Engineer: The target is a DUF861 domain-containing protein from Subtercola, possibly just one domain of it: MTPMNEEFDRVRDTNTADAPWEPIDEVDVVGGHPSTRTLLLFESAGPVEAGIWEMSEGAARDVEVDEVCLILAGRASLAINDHPPVEIAAGSFVTLRAGDRTVWTVHQSLRKLYIVTTL

The starting design is a 73-residue minibinder: SEEEVERLKKKIEQIESNLEYLASLKKKREEEKKKADEDDKEGYQFAIDIIDYMKEKLKEKLEKKKEQLKKAQ

Co-folded model of the target and the binder:
């Protein structure tokens, strides 16, 4: 027997227009005036979540959690720990580990689909 | 060139490792779905569907890299 709500939950809107842009804390800004916004698509009682994350033009540092993400739109460079920056754009797949120190330098507003992957 | 071949091989290995990681993540989400309350199972299934989408995109990229490697050799 099919669950009563299955059809209603099979299509999810990824439009972030209603999610507020939040300025990145100045202590984390490396350049410009970037902001972020997040639309949660799934969150369990534990650490598991999936969603859409966006960052506007600018550069900021972060300390990451275990995550996989697929870049959907935009252009940026990403530096992880002491490695040289790598250019990312739509179609880039990124794996992040808890504790990774990152610098995101966004050239065109970046949009990613992510899943927190704590294993 | 040898440099291009080595770069492609390294990228292929990374993609293959990422596919294995996504497979393990999918397995964990499947186990969580089995244990979840009925009302929560659809959310876990949504996460599983996202993982499957990411796997398909990585498989497409993998095939392109393998073809590039074949031409560079």
């Amino acid at each position: 027997m099919t669950p009563m709500n299955e059809e209603f939950d099979r299509v999810r809107d990824t439009n972030t227009a209603d999610a507020p842009w939040e300025p990145i804390d100045e202590v984390d800004v490396v350049g410009g005036h970037p902001s972020t916004r997040t639309l949660l698509l799934f969150e369990s009682a534990g650490p598991v979540e999936a969603g859409i994350w966006e960052m506007s033009e600018g550069a900021a540092r972060d300390v990451e959690v275990d995550e996989v993400c697929l870049i959907l739109a935009g252009r940026a460079s990403l530096a992880i720990n002491d490695h040289p920056p790598v250019e990312i754009a739509a179609g880039s797949f990124v794996t992040l580990r808890a504790g990774d120190r990152t610098v995101w330098t966004v050239h065109q507003s970046l949009r990613k689909l992510y899943i927190v992957t704590t294993l | 060139s040898e440099e291009e071949v080595e770069r492609l091989k390294k990228k292929i290995e990374q993609i293959e490792s990422n596919l294995e990681y996504l497979a393990s993540l999918k397995k964990k989400r499947e186990e969580e779905k089995k244990k979840a309350d009925e009302d929560d199972k659809e959310g876990y299934q949504f996460a599983i569907d996202i993982i499957d989408y990411m796997k398909e995109k990585l498989k497409e990229k993998l095939e392109k890299k393998k073809e590039q490697l074949k031409k560079a050799q």

How does it sit on the target?

Analyst: The prediction finds no reliable placement for it. All the structures and binding changes here are computed, and none is measured.

Engineer: With Leu22Val in the binder's first helix, is it expected to hold on as well as before?

Analyst: No, it's predicted to hold on less well. Valine is shorter and less suited to helices than leucine, but neither sequence docks convincingly, so no contacts explain the loss. The starting design remains the parent sequence.

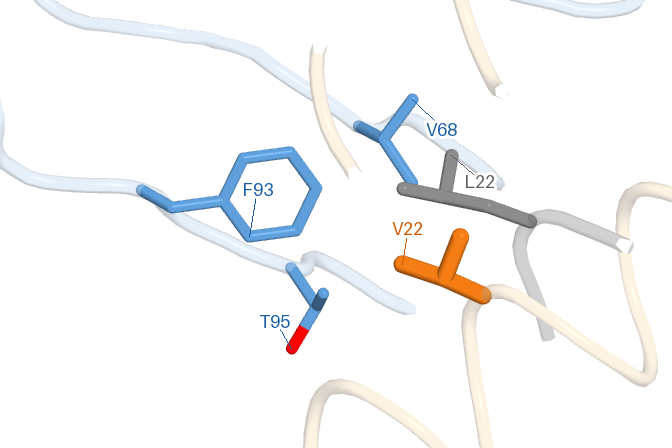
Leu22Val near target Val68, Phe93 and Thr95, with the old side chain in gray, the new one in orange and target residues in blue. Here and below, any dashes link polar atoms that lie close in one sampled model; the discussion ignores those that don't recur across predictions.

Engineer: Would Asn18Asp + Arg29Phe, both in the first helix, give a firmer grip?

Analyst: Yes, a far firmer one is predicted, and the binder now has a defined position. Asp18 lies against target Phe93, while Phe29 meets target Val48, Ile115, Thr117 and Leu119. That mostly hydrophobic patch plausibly suits a ring better than a charged arginine, though the two changes can't be credited separately. This becomes the parent sequence.

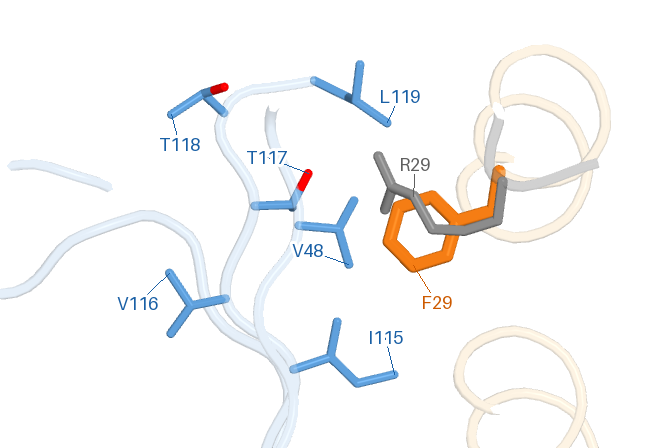
Arg29Phe beside target Val48, Ile115, Thr117 and Leu119.

Engineer: Assume Ile51Tyr + Tyr53Val go into the second helix. Is binding predicted to drop?

Analyst: Yes, steeply. In the parent sequence, Ile51 rests on target Ile115, and Tyr53 on target Leu70 and Leu113. The variant has no dependable placement. Crowding at 51 or a gap at 53 could be responsible, and neither change is kept.

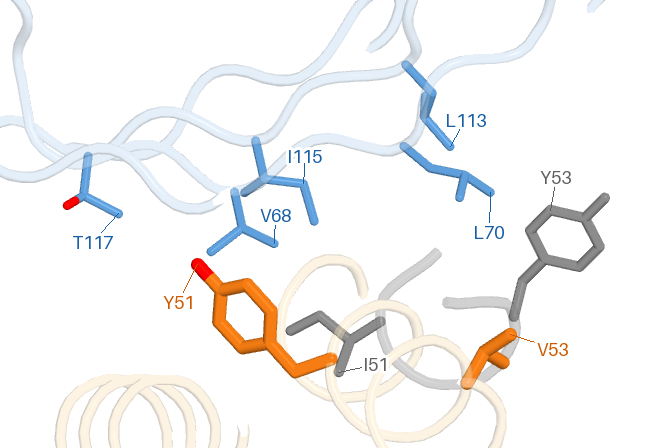
Ile51Tyr + Tyr53Val with target Leu70, Leu113 and Ile115.

Engineer: Is Asp49Glu, also in the second helix, an improvement over the parent sequence?

Analyst: Yes, a predicted improvement, and it carries forward. Neither side chain touches the target consistently here, so contacts don't account for it. Glutamate keeps the charge and favors helices more than aspartate does, which may steady the binder.

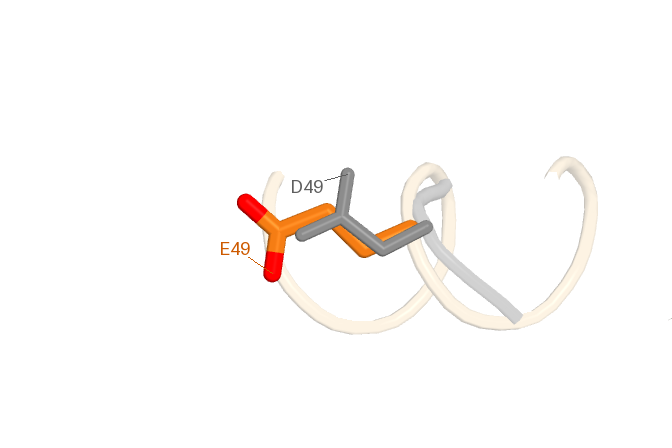
Asp49Glu, with no target residue close enough to draw.

Engineer: Does the Tyr53Glu variant hold on as well as its parent?

Analyst: No, its predicted hold is far weaker, so Tyr53 stays. Its ring covers target Leu70 and Leu113, and with glutamate the docking becomes uncertain. A small, charged side chain is probably a poor partner for those leucines.

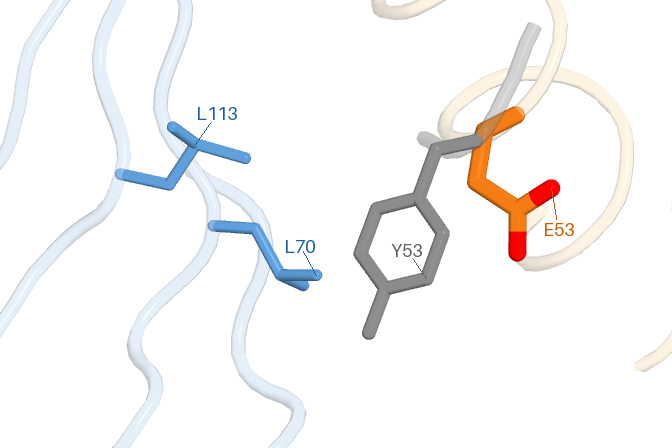
Tyr53Glu by target Leu70 and Leu113.

Engineer: Would Tyr21Phe in the first helix make the binder hold more firmly?

Analyst: No, much less firmly in the prediction, so it's dropped. Phenylalanine keeps tyrosine's contacts with target Val68, Thr95 and Arg97 and adds Asp66. Binder Asp18 gains a hydrogen bond to target Thr95, while binder Lys57 leaves target Leu70. These shifts don't readily explain so large a loss. The hydroxyl may suit this partly polar edge, although no hydrogen bond from it is evident.

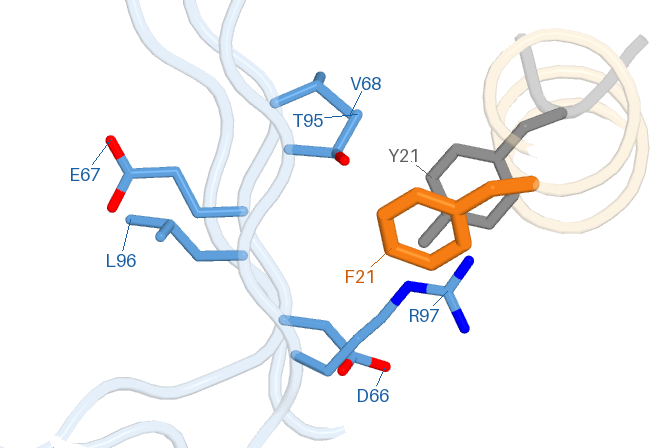
Tyr21Phe among target Asp66, Val68, Thr95 and Arg97.

Engineer: Suppose Glu32Arg is introduced, further along that helix. Does predicted binding fall?

Analyst: Yes, it falls, and Glu32 stays. Glutamate leans on target Leu119, whereas arginine hydrogen-bonds to the backbone of target Thr117. Binder Glu42 and Tyr44 pick up target Phe42 and Pro47 respectively, but binder Phe29 also loses Leu119. The new contacts apparently don't make up for uncovering that leucine.

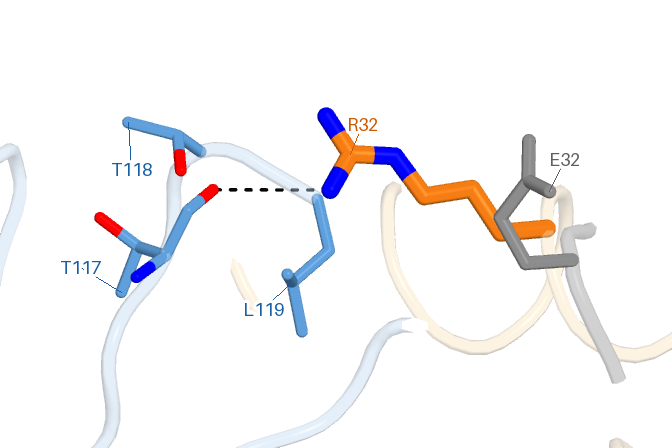
Glu32Arg near target Thr117, Thr118 and Leu119.

Engineer: Does Lys61Leu in the second helix improve on the parent sequence?

Analyst: No, it's predicted to be on par, and it isn't adopted. Lysine only grazes target Gly91 and Ser92, and leucine makes no lasting contact. There seems to be little for a hydrophobic side chain to gain at this rim.

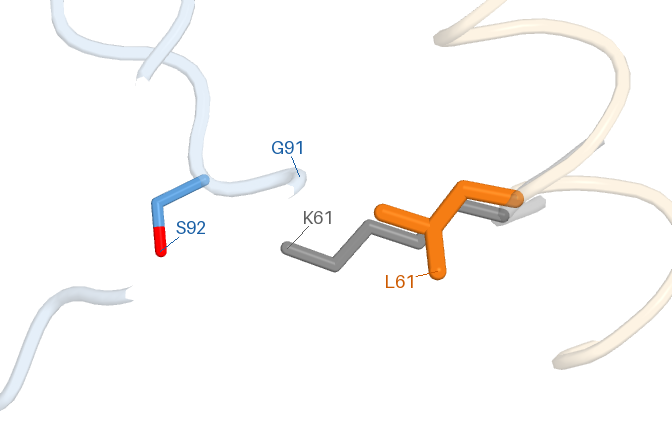
Lys61Leu near target Gly91 and Ser92.

Engineer: With Glu42Lys in the same helix, does the binder hold on as well?

Analyst: No, it's predicted to hold far less well, so the parent sequence stands. Glutamate brushes target Arg12, while lysine brushes target Asp9 instead. Reversing the charge may forfeit an attraction to the arginine, though these are faint contacts for such a large effect.

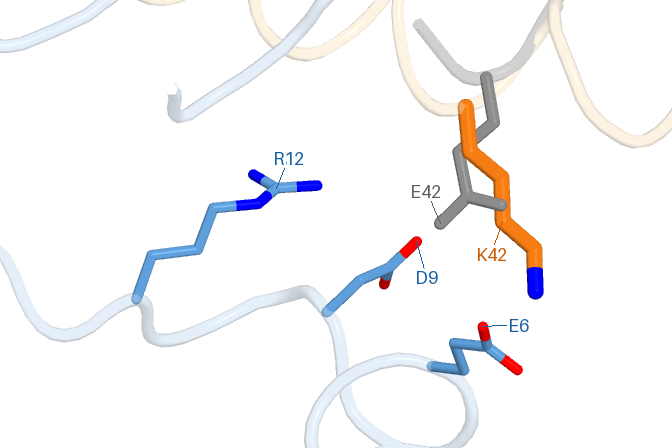
Glu42Lys facing target Glu6, Asp9 and Arg12.

Engineer: Would Leu22Val + Leu25Asn in the first helix tighten the hold?

Analyst: No, the predicted hold is much looser, and both are discarded. Leu22 sits against target Val68 and Phe93, and Leu25 just reaches target Val68 and Thr117. The variant has no settled position. Both changes reduce hydrophobic surface and helix preference. Their shares are unclear, though Leu22Val alone also sets back the starting design.

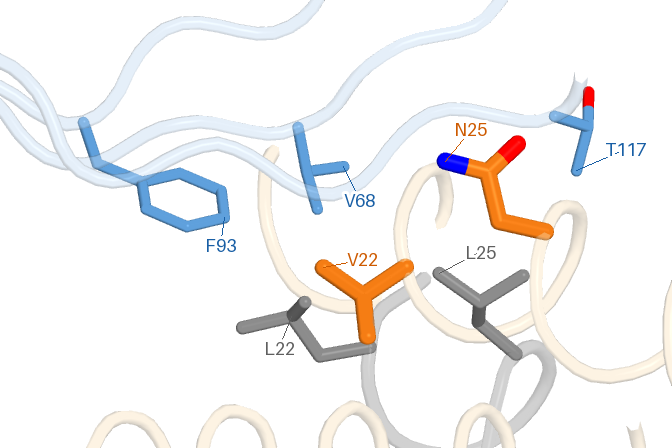
Leu22Val + Leu25Asn with target Val68, Phe93 and Thr117.

Engineer: Assume Phe29Leu. Is binding predicted to drop?

Analyst: No, it's predicted to stay about level, and the parent sequence keeps Phe29. Leucine retains target Val48 and Leu119 while giving up Ile115 and Thr117. That suggests a sizeable hydrophobic side chain is enough here, with or without a ring.

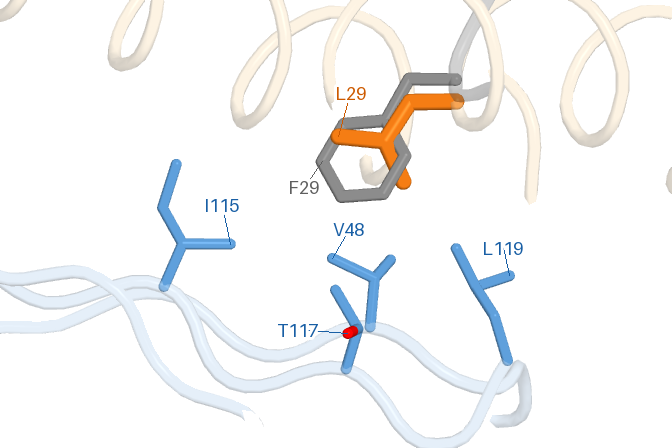
Phe29Leu beside target Val48, Ile115, Thr117 and Leu119.

Engineer: Is Ala47Leu in the second helix a step forward?

Analyst: No, it comes out about even in the prediction, so Ala47 remains. Leucine keeps alanine's contact with target Phe42 and adds Ile115, and binder Tyr44 and Met54 gain those same partners, respectively. But binder Leu22, Phe29 and Glu32 lose target Val68, Thr117 and Leu119, in that order. The bulk may trade contact on one helix for contact on the other.

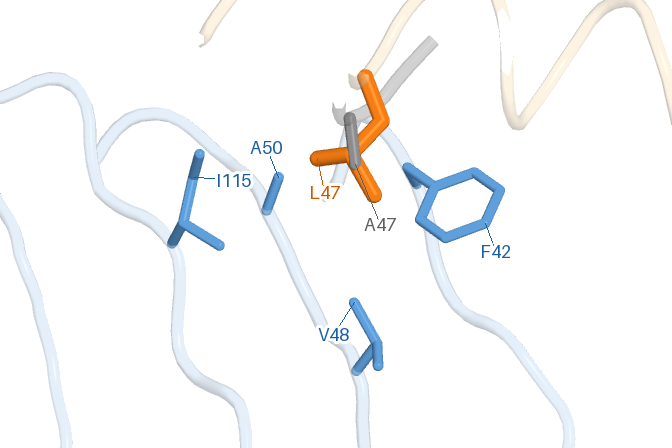
Ala47Leu among target Phe42, Val48, Ala50 and Ile115.

Engineer: Does the Glu42Gln variant keep the parent's hold?

Analyst: No, it's predicted to be far weaker, and it's set aside. The light touch moves from target Arg12 to Asp9. Glutamine is nearly glutamate's shape without the charge, which suggests that losing the negative charge is costly even when no positive one replaces it.

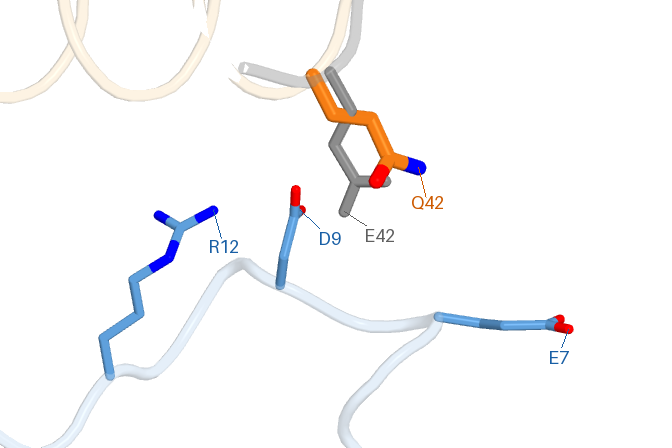
Glu42Gln facing target Glu7, Asp9 and Arg12.

Engineer: Would the binder grip more firmly with Glu42Asn?

Analyst: No, far less firmly by the prediction, so Glu42 stays. Glutamate's slight contact with target Arg12 gives way to an uncertain placement of the whole binder. Lysine, glutamine and asparagine all lack the negative charge, the simplest shared explanation.

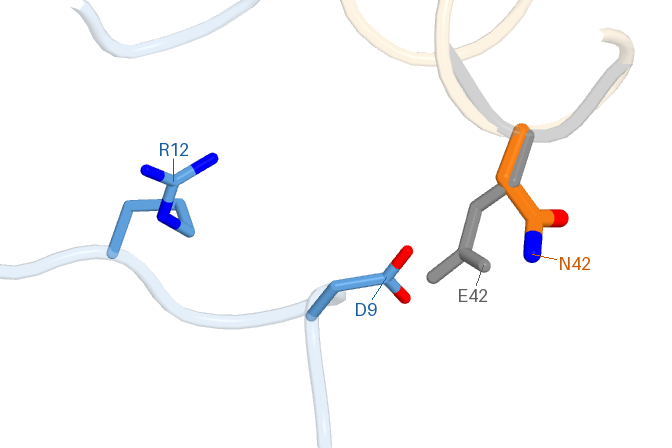
Glu42Asn near target Asp9 and Arg12.

Engineer: Suppose Leu22Glu + Glu32Asp are introduced. Does predicted binding go down?

Analyst: Yes, a long way, and neither is retained. The parent has Leu22 on target Val68 and Phe93, and Glu32 on target Leu119, whereas the variant can't be placed reliably. A charge on that hydrophobic patch is a likely cost, but the shorter reach at 32 could contribute.

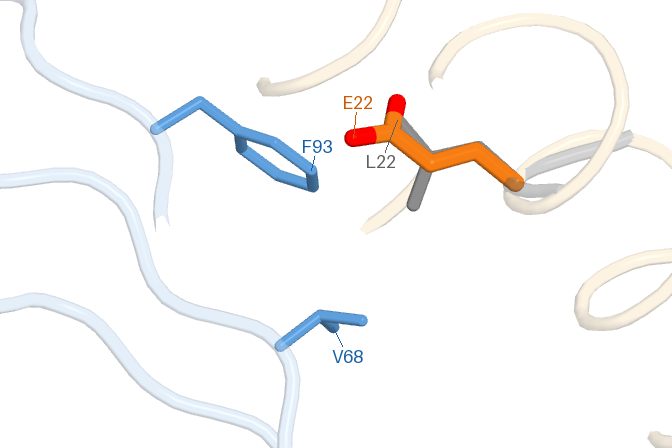
Leu22Glu near target Val68 and Phe93, with the variant laid onto the earlier design's pose.

Engineer: Is Lys11Ala, early in the first helix, an improvement?

Analyst: Yes, it's predicted to bind better and becomes the parent sequence. Neither residue has a stable contact with the target, so the interface offers no explanation. Alanine's strong helix preference might help.

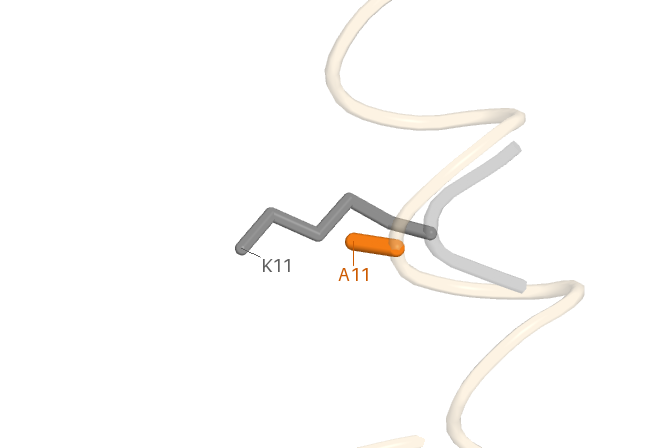
Lys11Ala, with no target residue near enough to show.

Engineer: With Phe46Met in the second helix, does the binder still hold on as well?

Analyst: Yes, and it's predicted to hold even better, so the change is kept. Phenylalanine contacts target Phe8, Val11, Leu41 and Phe42. Methionine keeps only Phe42 and adds target Met4. Meanwhile binder Asp40 settles against target Ser44 and Ala45, hydrogen-bonding to the serine. The slimmer, flexible side chain may let this end of the helix seat more closely.

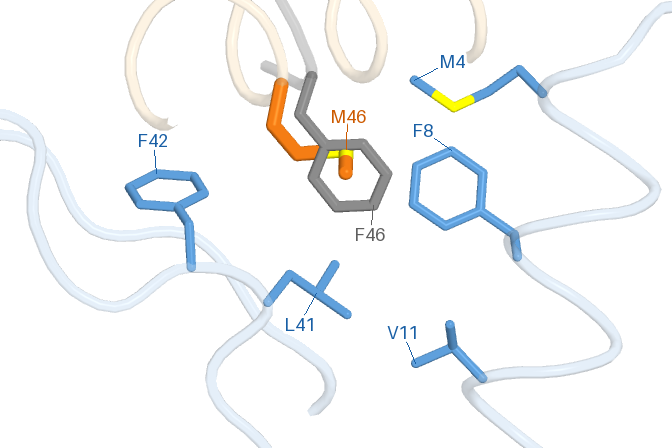
Phe46Met among target Met4, Phe8, Val11, Leu41 and Phe42.

Engineer: Which design is best overall?

Analyst: The one carrying Lys11Ala + Asn18Asp + Arg29Phe + Phe46Met + Asp49Glu: SEEEVERLKKAIEQIESDLEYLASLKKKFEEEKKKADEDDKEGYQMAIEIIDYMKEKLKEKLEKKKEQLKKAQ

It has a confidently modelled interface and is predicted to bind far better than the start.

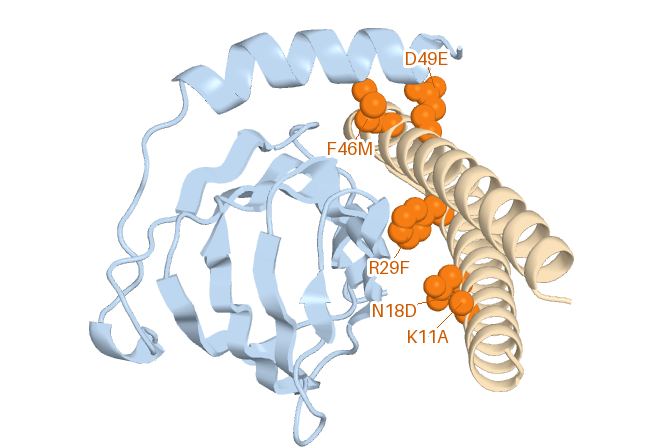
The final complex, with the target in pale blue, the binder in pale orange and side chains that differ from the start as orange spheres.

Engineer: What does this target want from a binder?

Analyst: The predictions favor hydrophobic side chains from both helices covering the target's strands. On the first helix, Leu22 meets target Val68 and Phe93, and phenylalanine or leucine at 29 covers target Val48 and Leu119. On the second, Ile50 and Ile51 meet target Ile115, and Tyr53 spans target Asn5, Phe8, Leu70 and Leu113. Binder Met54 lies centrally among target Val68, Phe93, Leu113 and Ile115, although it and Ile50 are never varied. Methionine at 46, against target Met4 and Phe42, is favored over phenylalanine.

Around that core, the predictions prefer tyrosine at binder position 21 and glutamate at 32, 42 and 49, with Glu49 reaching target Met4 in the final design. Binder Asp40 hydrogen-bonds to target Ser44 and the backbone of Gly46, and binder Tyr44 and Lys61 bond to the backbones of target Ala45 and Gly91, respectively. Alanine is favored at binder position 11, away from the interface.

The changes to avoid, on these predictions, are shortening or charging the binder's side chains at 22 and 53, removing Tyr21's hydroxyl, putting arginine at 32 and losing Glu42's negative charge. Leucine at 47 or 61 brings no predicted gain, so extra hydrophobic surface alone isn't enough.